Substitutions in a minibinder against a bacterial HEAT repeat protein

The starting design is a 77-residue minibinder that lays two helices against a helical face of the target, a bacterial HEAT repeat protein. Structures and binding effects here are inferred by computation, not observed.

Target: MRNNSSNGLDLNVDFYITALEKGDKITRSFAAELLGEIGDKKALEPLKKALTDTEEIVRVYARKSLSKLDKPISKAS

Starting design: SELRKLLRLYLKVYRRQKREWGMSSGAALKFLRAIKELFINAIAPGEPLPERKEAERVFDRLEKALEAAAAREAAAQ

Here is the predicted structure of the unmutated complex.
Amino acid sequence: MRNNSSNGLDLNVDFYITALEKGDKITRSFAAELLGEIGDKKALEPLKKALTDTEEIVRVYARKSLSKLDKPISKAS
Amino acid sequence: SELRKLLRLYLKVYRRQKREWGMSSGAALKFLRAIKELFINAIAPGEPLPERKEAERVFDRLEKALEAAAAREAAAQ
Repeated sequence: MRNNSSNGLDLNVDFYITALEKGDKITRSFAAELLGEIGDKKALEPLKKALTDTEEIVRVYARKSLSKLDKPISKAS
Repeated sequence: SELRKLLRLYLKVYRRQKREWGMSSGAALKFLRAIKELFINAIAPGEPLPERKEAERVFDRLEKALEAAAAREAAAQ
């Protein structure tokens, strides 16, 4: 229905996306898994970029999270 | 509540990644503190006082546990 225009409490997704993009490897892997659990499709593009992360842990959790958010694309491939 | 769900997800991610990949407790603590600020300082509308106090207690407990873990990791190497 209506949500806050700023990054409010019910839309913490921007914070977790920033953590995925700018954090160290542990922060990136944490954010990648958490975004999939939250389920906000705003994370789709950041998670797709994380599939080519230098760290395997980030790639693993990015893949899992994409499967939860974008089932026809991630699962079918 | 949404806070309980988020903290449950946070703990699940922390425990899994620490066990499977050696996640730094310091990085996890940083993430927990950011979540705490989002929930406690930027008050959600209609949040009842007892639930908020309980959330503060749960955050404080988790924060102290992670601080202890981080200190042990630093002291070990």

On the binder's first helix, L9 rests against target E37, while Y10, V13 and Y14 gather around target F30. Further along, R16 forms a salt bridge with target E33, Q17 hydrogen-bonds to target S29 and E33, and W21 lies across target E56, I57, V60 and Y61. The second helix brings F31, A34, I35 and L38 to a largely nonpolar patch that includes target F15, Y16, A19 and F30. Each round makes substitutions in the parent, the best design so far, and is compared with it.

Under the L9N/W21Y variant, interaction with the target is predicted to be strongly disfavoured. No reliable pose emerges. Both substitutions shrink a hydrophobic side chain on the first helix, one beside target E37 and one on the patch around target I57. Lost packing is a plausible cause, but their shares cannot be separated.

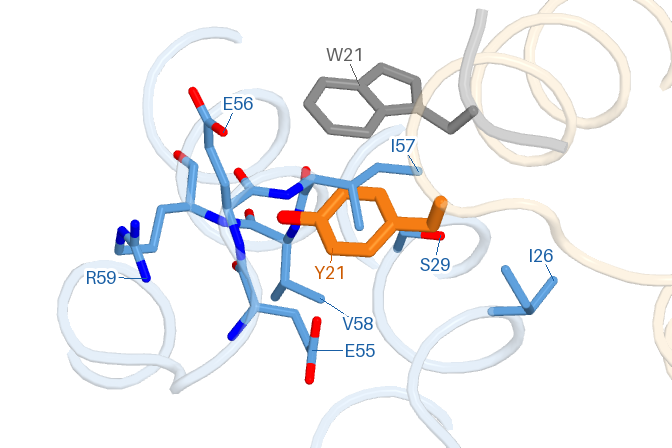
W21Y laid onto the parent's pose near target I26, S29, E56 and I57, with the old side chain gray, the new one orange and target residues blue. Each close-up shows one of several predicted models, with close polar atoms joined by dashes; only those that persist from model to model count as bonds in the text.

There is reason to expect that Q17D/F39R makes binding much weaker. Again the binder cannot be placed with confidence. Aspartate is shorter than glutamine and would put a negative charge beside target E33, formerly a hydrogen-bond partner. That seems the likelier problem, since binder F39 only grazes target N12, though neither substitution is tested alone.

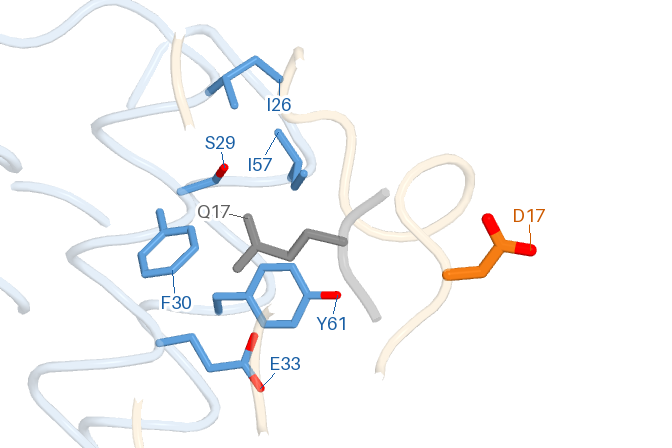
Q17D overlaid on the parent's pose, with target S29, F30, E33 and Y61.

The comment on W21R/A42S is that it seems to hurt predicted binding. The pose is too uncertain to read. Arginine would replace a broad ring on target I57, V60 and Y61 with a flexible, charged chain, probably a poor cover for that surface. Binder A42, on the second helix, has no lasting contact in the parent.

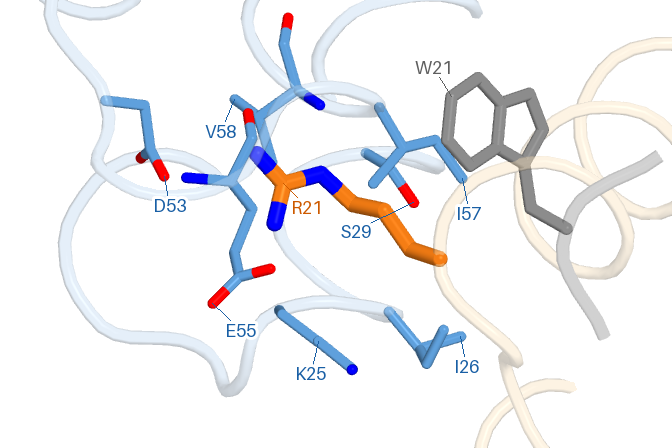
W21R overlaid on the parent's pose, near target I26, S29, E55 and I57.

Provided Q17H/L38E is present, the binder's modelled hold stays about the same. Histidine keeps the hydrogen bonds to target S29 and E33, adds one to the backbone of target F30, and packs more widely. Glutamate at 38 still touches target F15 but leaves N12, and binder W21 loses target E56. Gains and losses may cancel, and the starting design remains the parent.

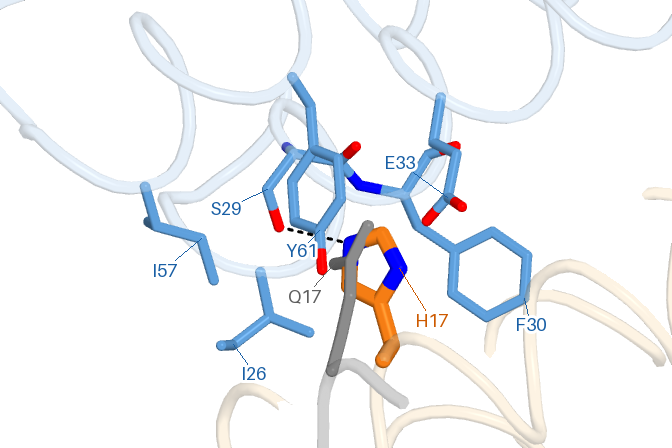
Q17H among target S29, F30, E33 and Y61.

The E2A/L6Q change seems to help a great deal in the prediction. Position 2 has no persistent contact before or after. Binder L6 only skims target N12, Y16 and L34, whereas glutamine hydrogen-bonds to target Y16. The pose shifts: binder Y10 now packs against and hydrogen-bonds to that same tyrosine, and binder E20 forms a salt bridge with target K64. Binder Y14 and M23 leave target F30, and Q17 stops packing against target S29. Anchoring at target Y16 may explain the gain, but a contribution from E2A cannot be excluded. The pair is carried forward as the new parent.

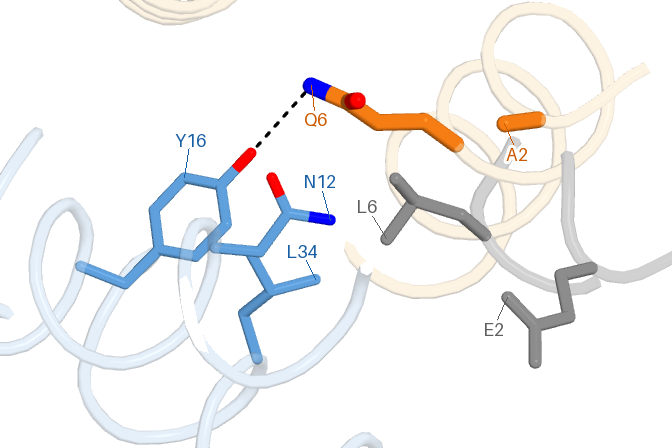
L6Q and E2A, with target N12, Y16 and L34.

With L9Q, the computed interaction is heavily disfavoured. In this parent, the leucine packs against target L34 and E37, while glutamine only brushes them and target I38. Small rearrangements follow, with binder V13 reaching target E37 and binder L38 trading target T27 for A19. The site appears to need a nonpolar side chain that sits snugly on target L34.

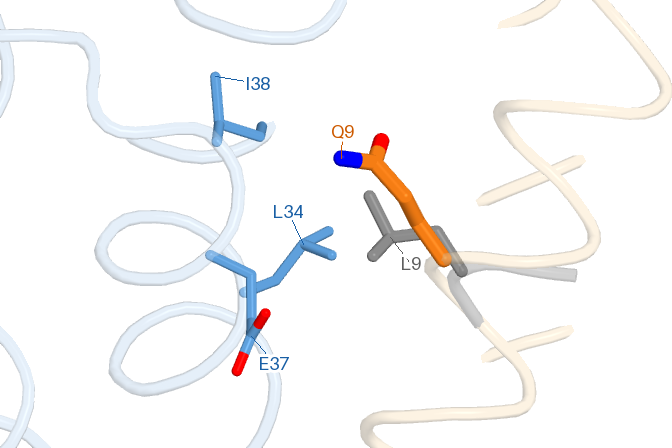
L9Q beside target L34, E37 and I38.

R16Y can be expected to make binding much weaker. The arginine forms salt bridges with target E33 and E37, despite lying near the positive K68. Tyrosine packs against target E33 and hydrogen-bonds to K64, and binder A42 picks up target Y16. These gains evidently do not replace a positive charge between the glutamates.

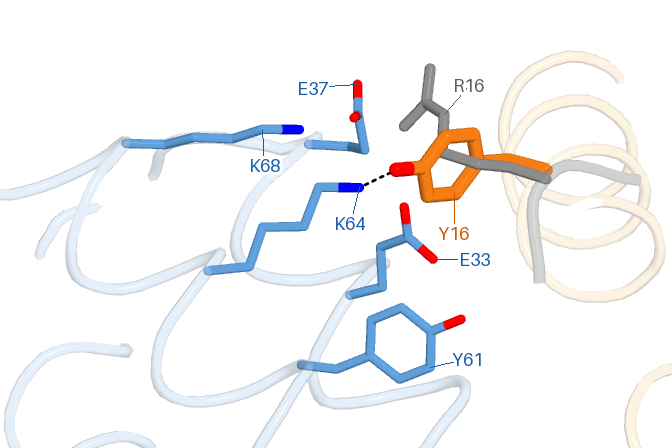
R16Y with target E33, E37, Y61, K64 and K68.

The note on Q6L/W21R is that it seems to hurt modelled binding badly. No trustworthy pose is found. Leucine cannot make the hydrogen bond to target Y16, and arginine removes the ring that covers target I57 and V60 and hydrogen-bonds to Y61. The result fits the earlier losses involving binder W21, without isolating either substitution.

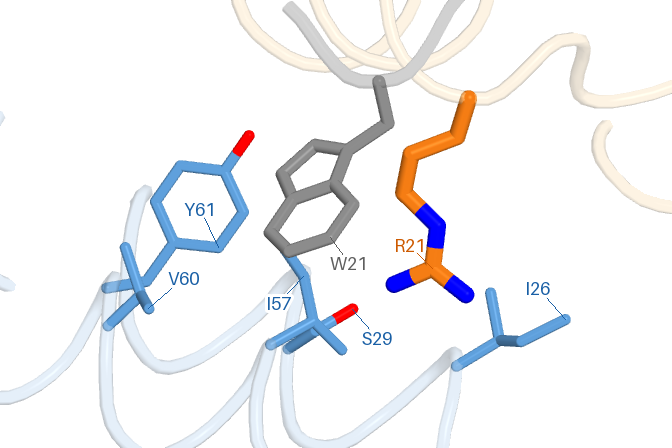
W21R near target I26, S29, I57, V60 and Y61.

With Q17H/L38Y present, the predicted hold loosens sharply. Histidine keeps side-chain hydrogen bonds to target S29 and E33 but lacks the one to the S29 backbone. Binder L38 nestles among target F15, Y16, T27 and F30, whereas tyrosine gives up Y16 and F30 and reaches A19. Binder Y10 also loses its hydrogen bond to target Y16, so the larger ring may be unsettling that region.

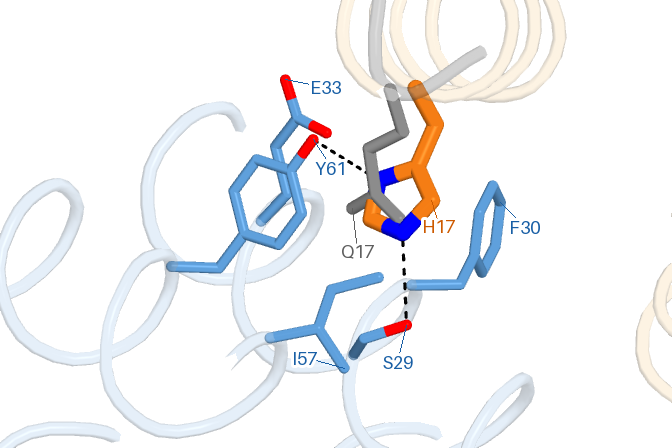
Q17H next to target S29, F30, E33 and Y61.

The Y10F/L38Y change seems to hurt the computed binding. Without its hydroxyl, binder position 10 cannot hydrogen-bond to target Y16, and it keeps only target F30 as a packing partner. Tyrosine at 38 lies out against target L11 and F15. The pose shifts, bringing binder M23 onto target I26 and F30 while binder F31, I35 and A42 each lose packing. Either substitution could be responsible, as both give up contact with target Y16.

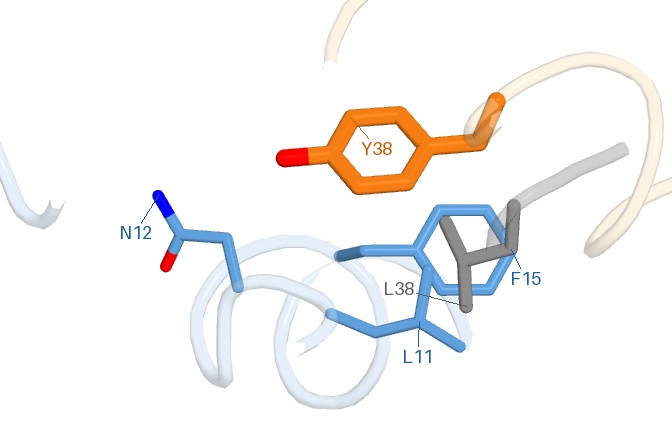
L38Y by target L11, N12 and F15, with the parent laid onto the new pose.

Under L9K, the interaction is predicted to be disfavoured. Lysine might seem a natural partner for target E37, but no salt bridge forms, and the leucine's packing against target L34 and E37 fades to a light touch. Binder A42 gains target Y16 and binder L38 loses target T27. As with glutamine, a polar tip seems a poor exchange for hydrophobic fit.

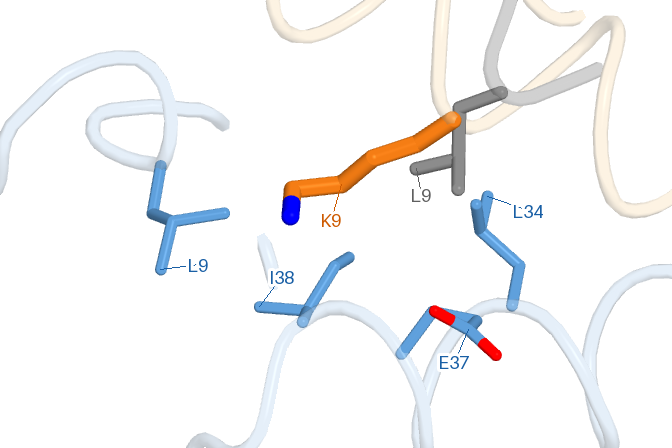
L9K near target L34, E37 and I38.

There is reason to expect much weaker binding from K12I/Q17H. Binder K12 forms a salt bridge with target E37, and isoleucine makes no lasting contact in its place. Histidine retains the glutamine's hydrogen bonds and adds packing against target S29 and E33. The missing charge pair is the visible loss, although histidine may share the cost.

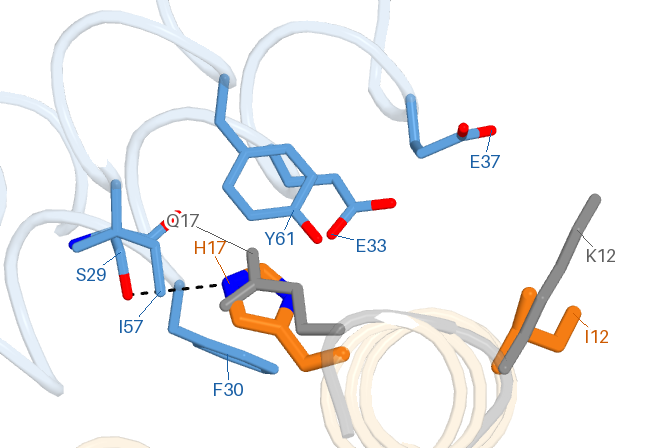
Q17H and K12I, with target S29, F30, E33, E37 and Y61.

The comment on Q17W is that it seems very harmful to predicted binding. The glutamine sits between target S29, E33 and Y61, and with tryptophan there the complex has no dependable pose. The bulky ring is probably too large for the space.

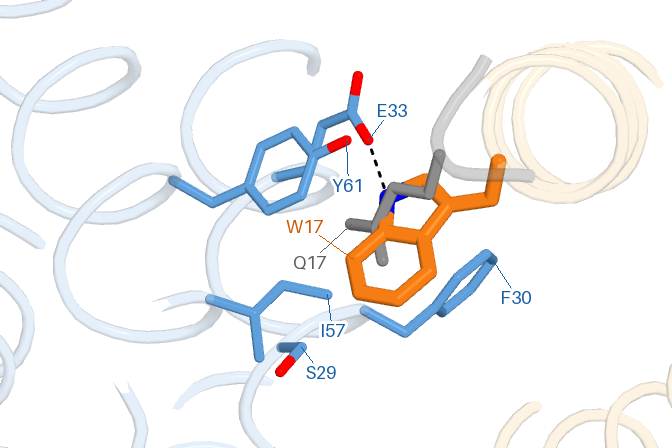
Q17W amid target S29, F30, E33 and Y61.

Provided Q17H is present on its own, the modelled hold loosens. Histidine hydrogen-bonds to target S29 and E33 and packs against both as well as Y61, but misses the S29 backbone. Extra packing is thus no guarantee of a gain. The drop is smaller than when L38Y or K12I accompanies it, suggesting that each of those carries a cost of its own.

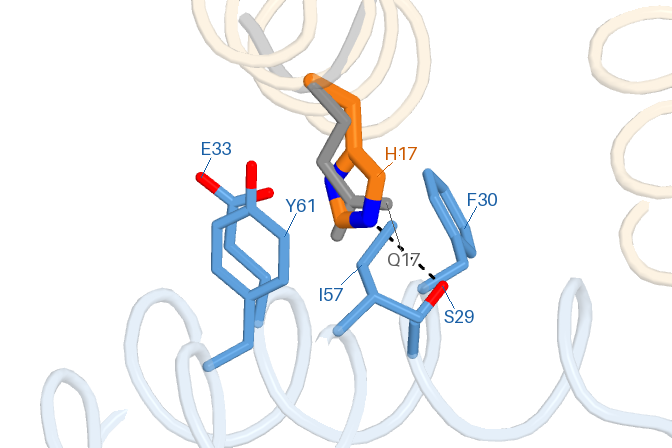
Q17H with target S29, F30, E33, I57 and Y61.

The Q17I change seems to help predicted binding. Isoleucine gives up all the glutamine's hydrogen bonds, keeps target Y61 and adds packing against target F30. A compact hydrophobic side chain apparently suits the gap between these rings better than a polar or bulky one, perhaps because buried hydrogen bonds do little more than repay the loss of water. Q17I joins the parent.

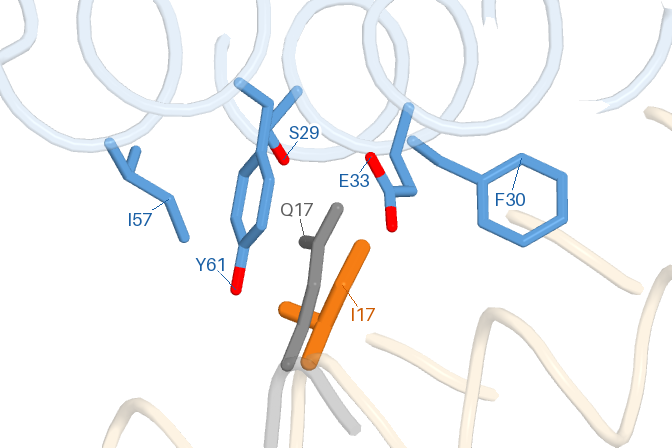
Q17I among target S29, F30, E33 and Y61.

Under A42S, the computed interaction is favoured. Alanine and serine both rest against target F15, with no new hydrogen bond to the target, and binder Y10 loses its packing against target L34. The contacts do not explain the improvement. A42S is kept.

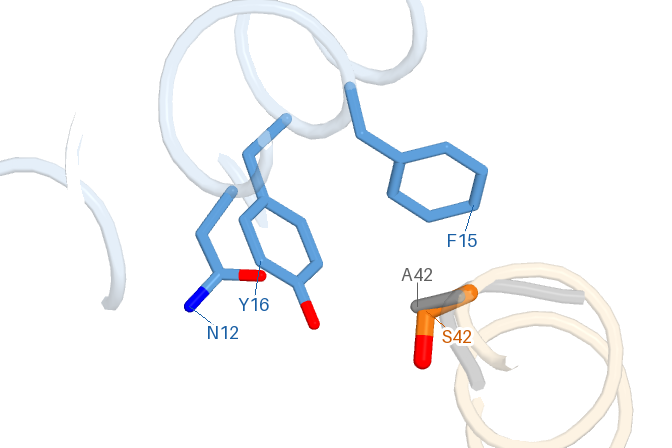
A42S beside target N12, F15 and Y16.

The best design overall carries E2A/L6Q/Q17I/A42S. It has a confidently modelled interface and is predicted to bind far better than the starting design.

Final design: SALRKQLRLYLKVYRRIKREWGMSSGAALKFLRAIKELFINSIAPGEPLPERKEAERVFDRLEKALEAAAAREAAAQ

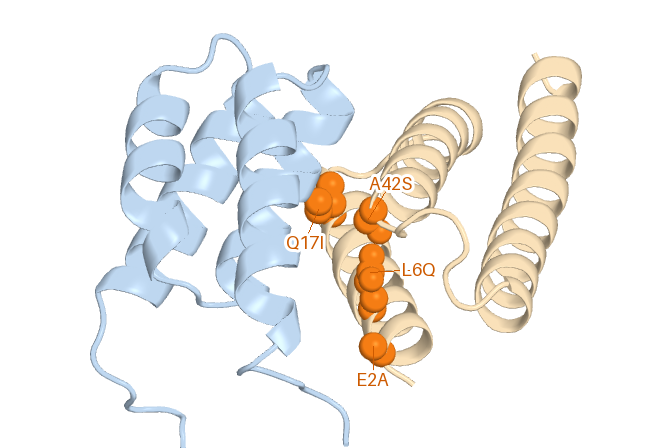
The whole final complex, with the target pale blue, the binder pale orange and side chains that differ from the start as orange spheres.

For this target, the predictions favour a hydrophobic centre with well-placed polar partners around it. Binder Y10, V13, I17, F31, I35 and L38 surround target F30, and position 17 does best with isoleucine, rather than histidine, tryptophan or, less certainly, aspartate. Position 9 prefers leucine against target L34, with polar and charged replacements faring worse. Binder Q6 and Y10 offer hydrogen bonds to target Y16, and W21 supplies a broad ring over target I57, V60 and Y61, although the evidence for these comes from paired substitutions.

The predictions also favour positive charge facing target E33 and E37, clearly from binder R16 and probably from K12, while binder E20 pairs with target K64. Near target F15, leucine at 38 and serine at 42 are the preferred choices. The changes to avoid are those that strip the positive charges, crowd positions 17 or 38 with a large ring, or trade the packing at 9 and 21 for smaller or more polar side chains.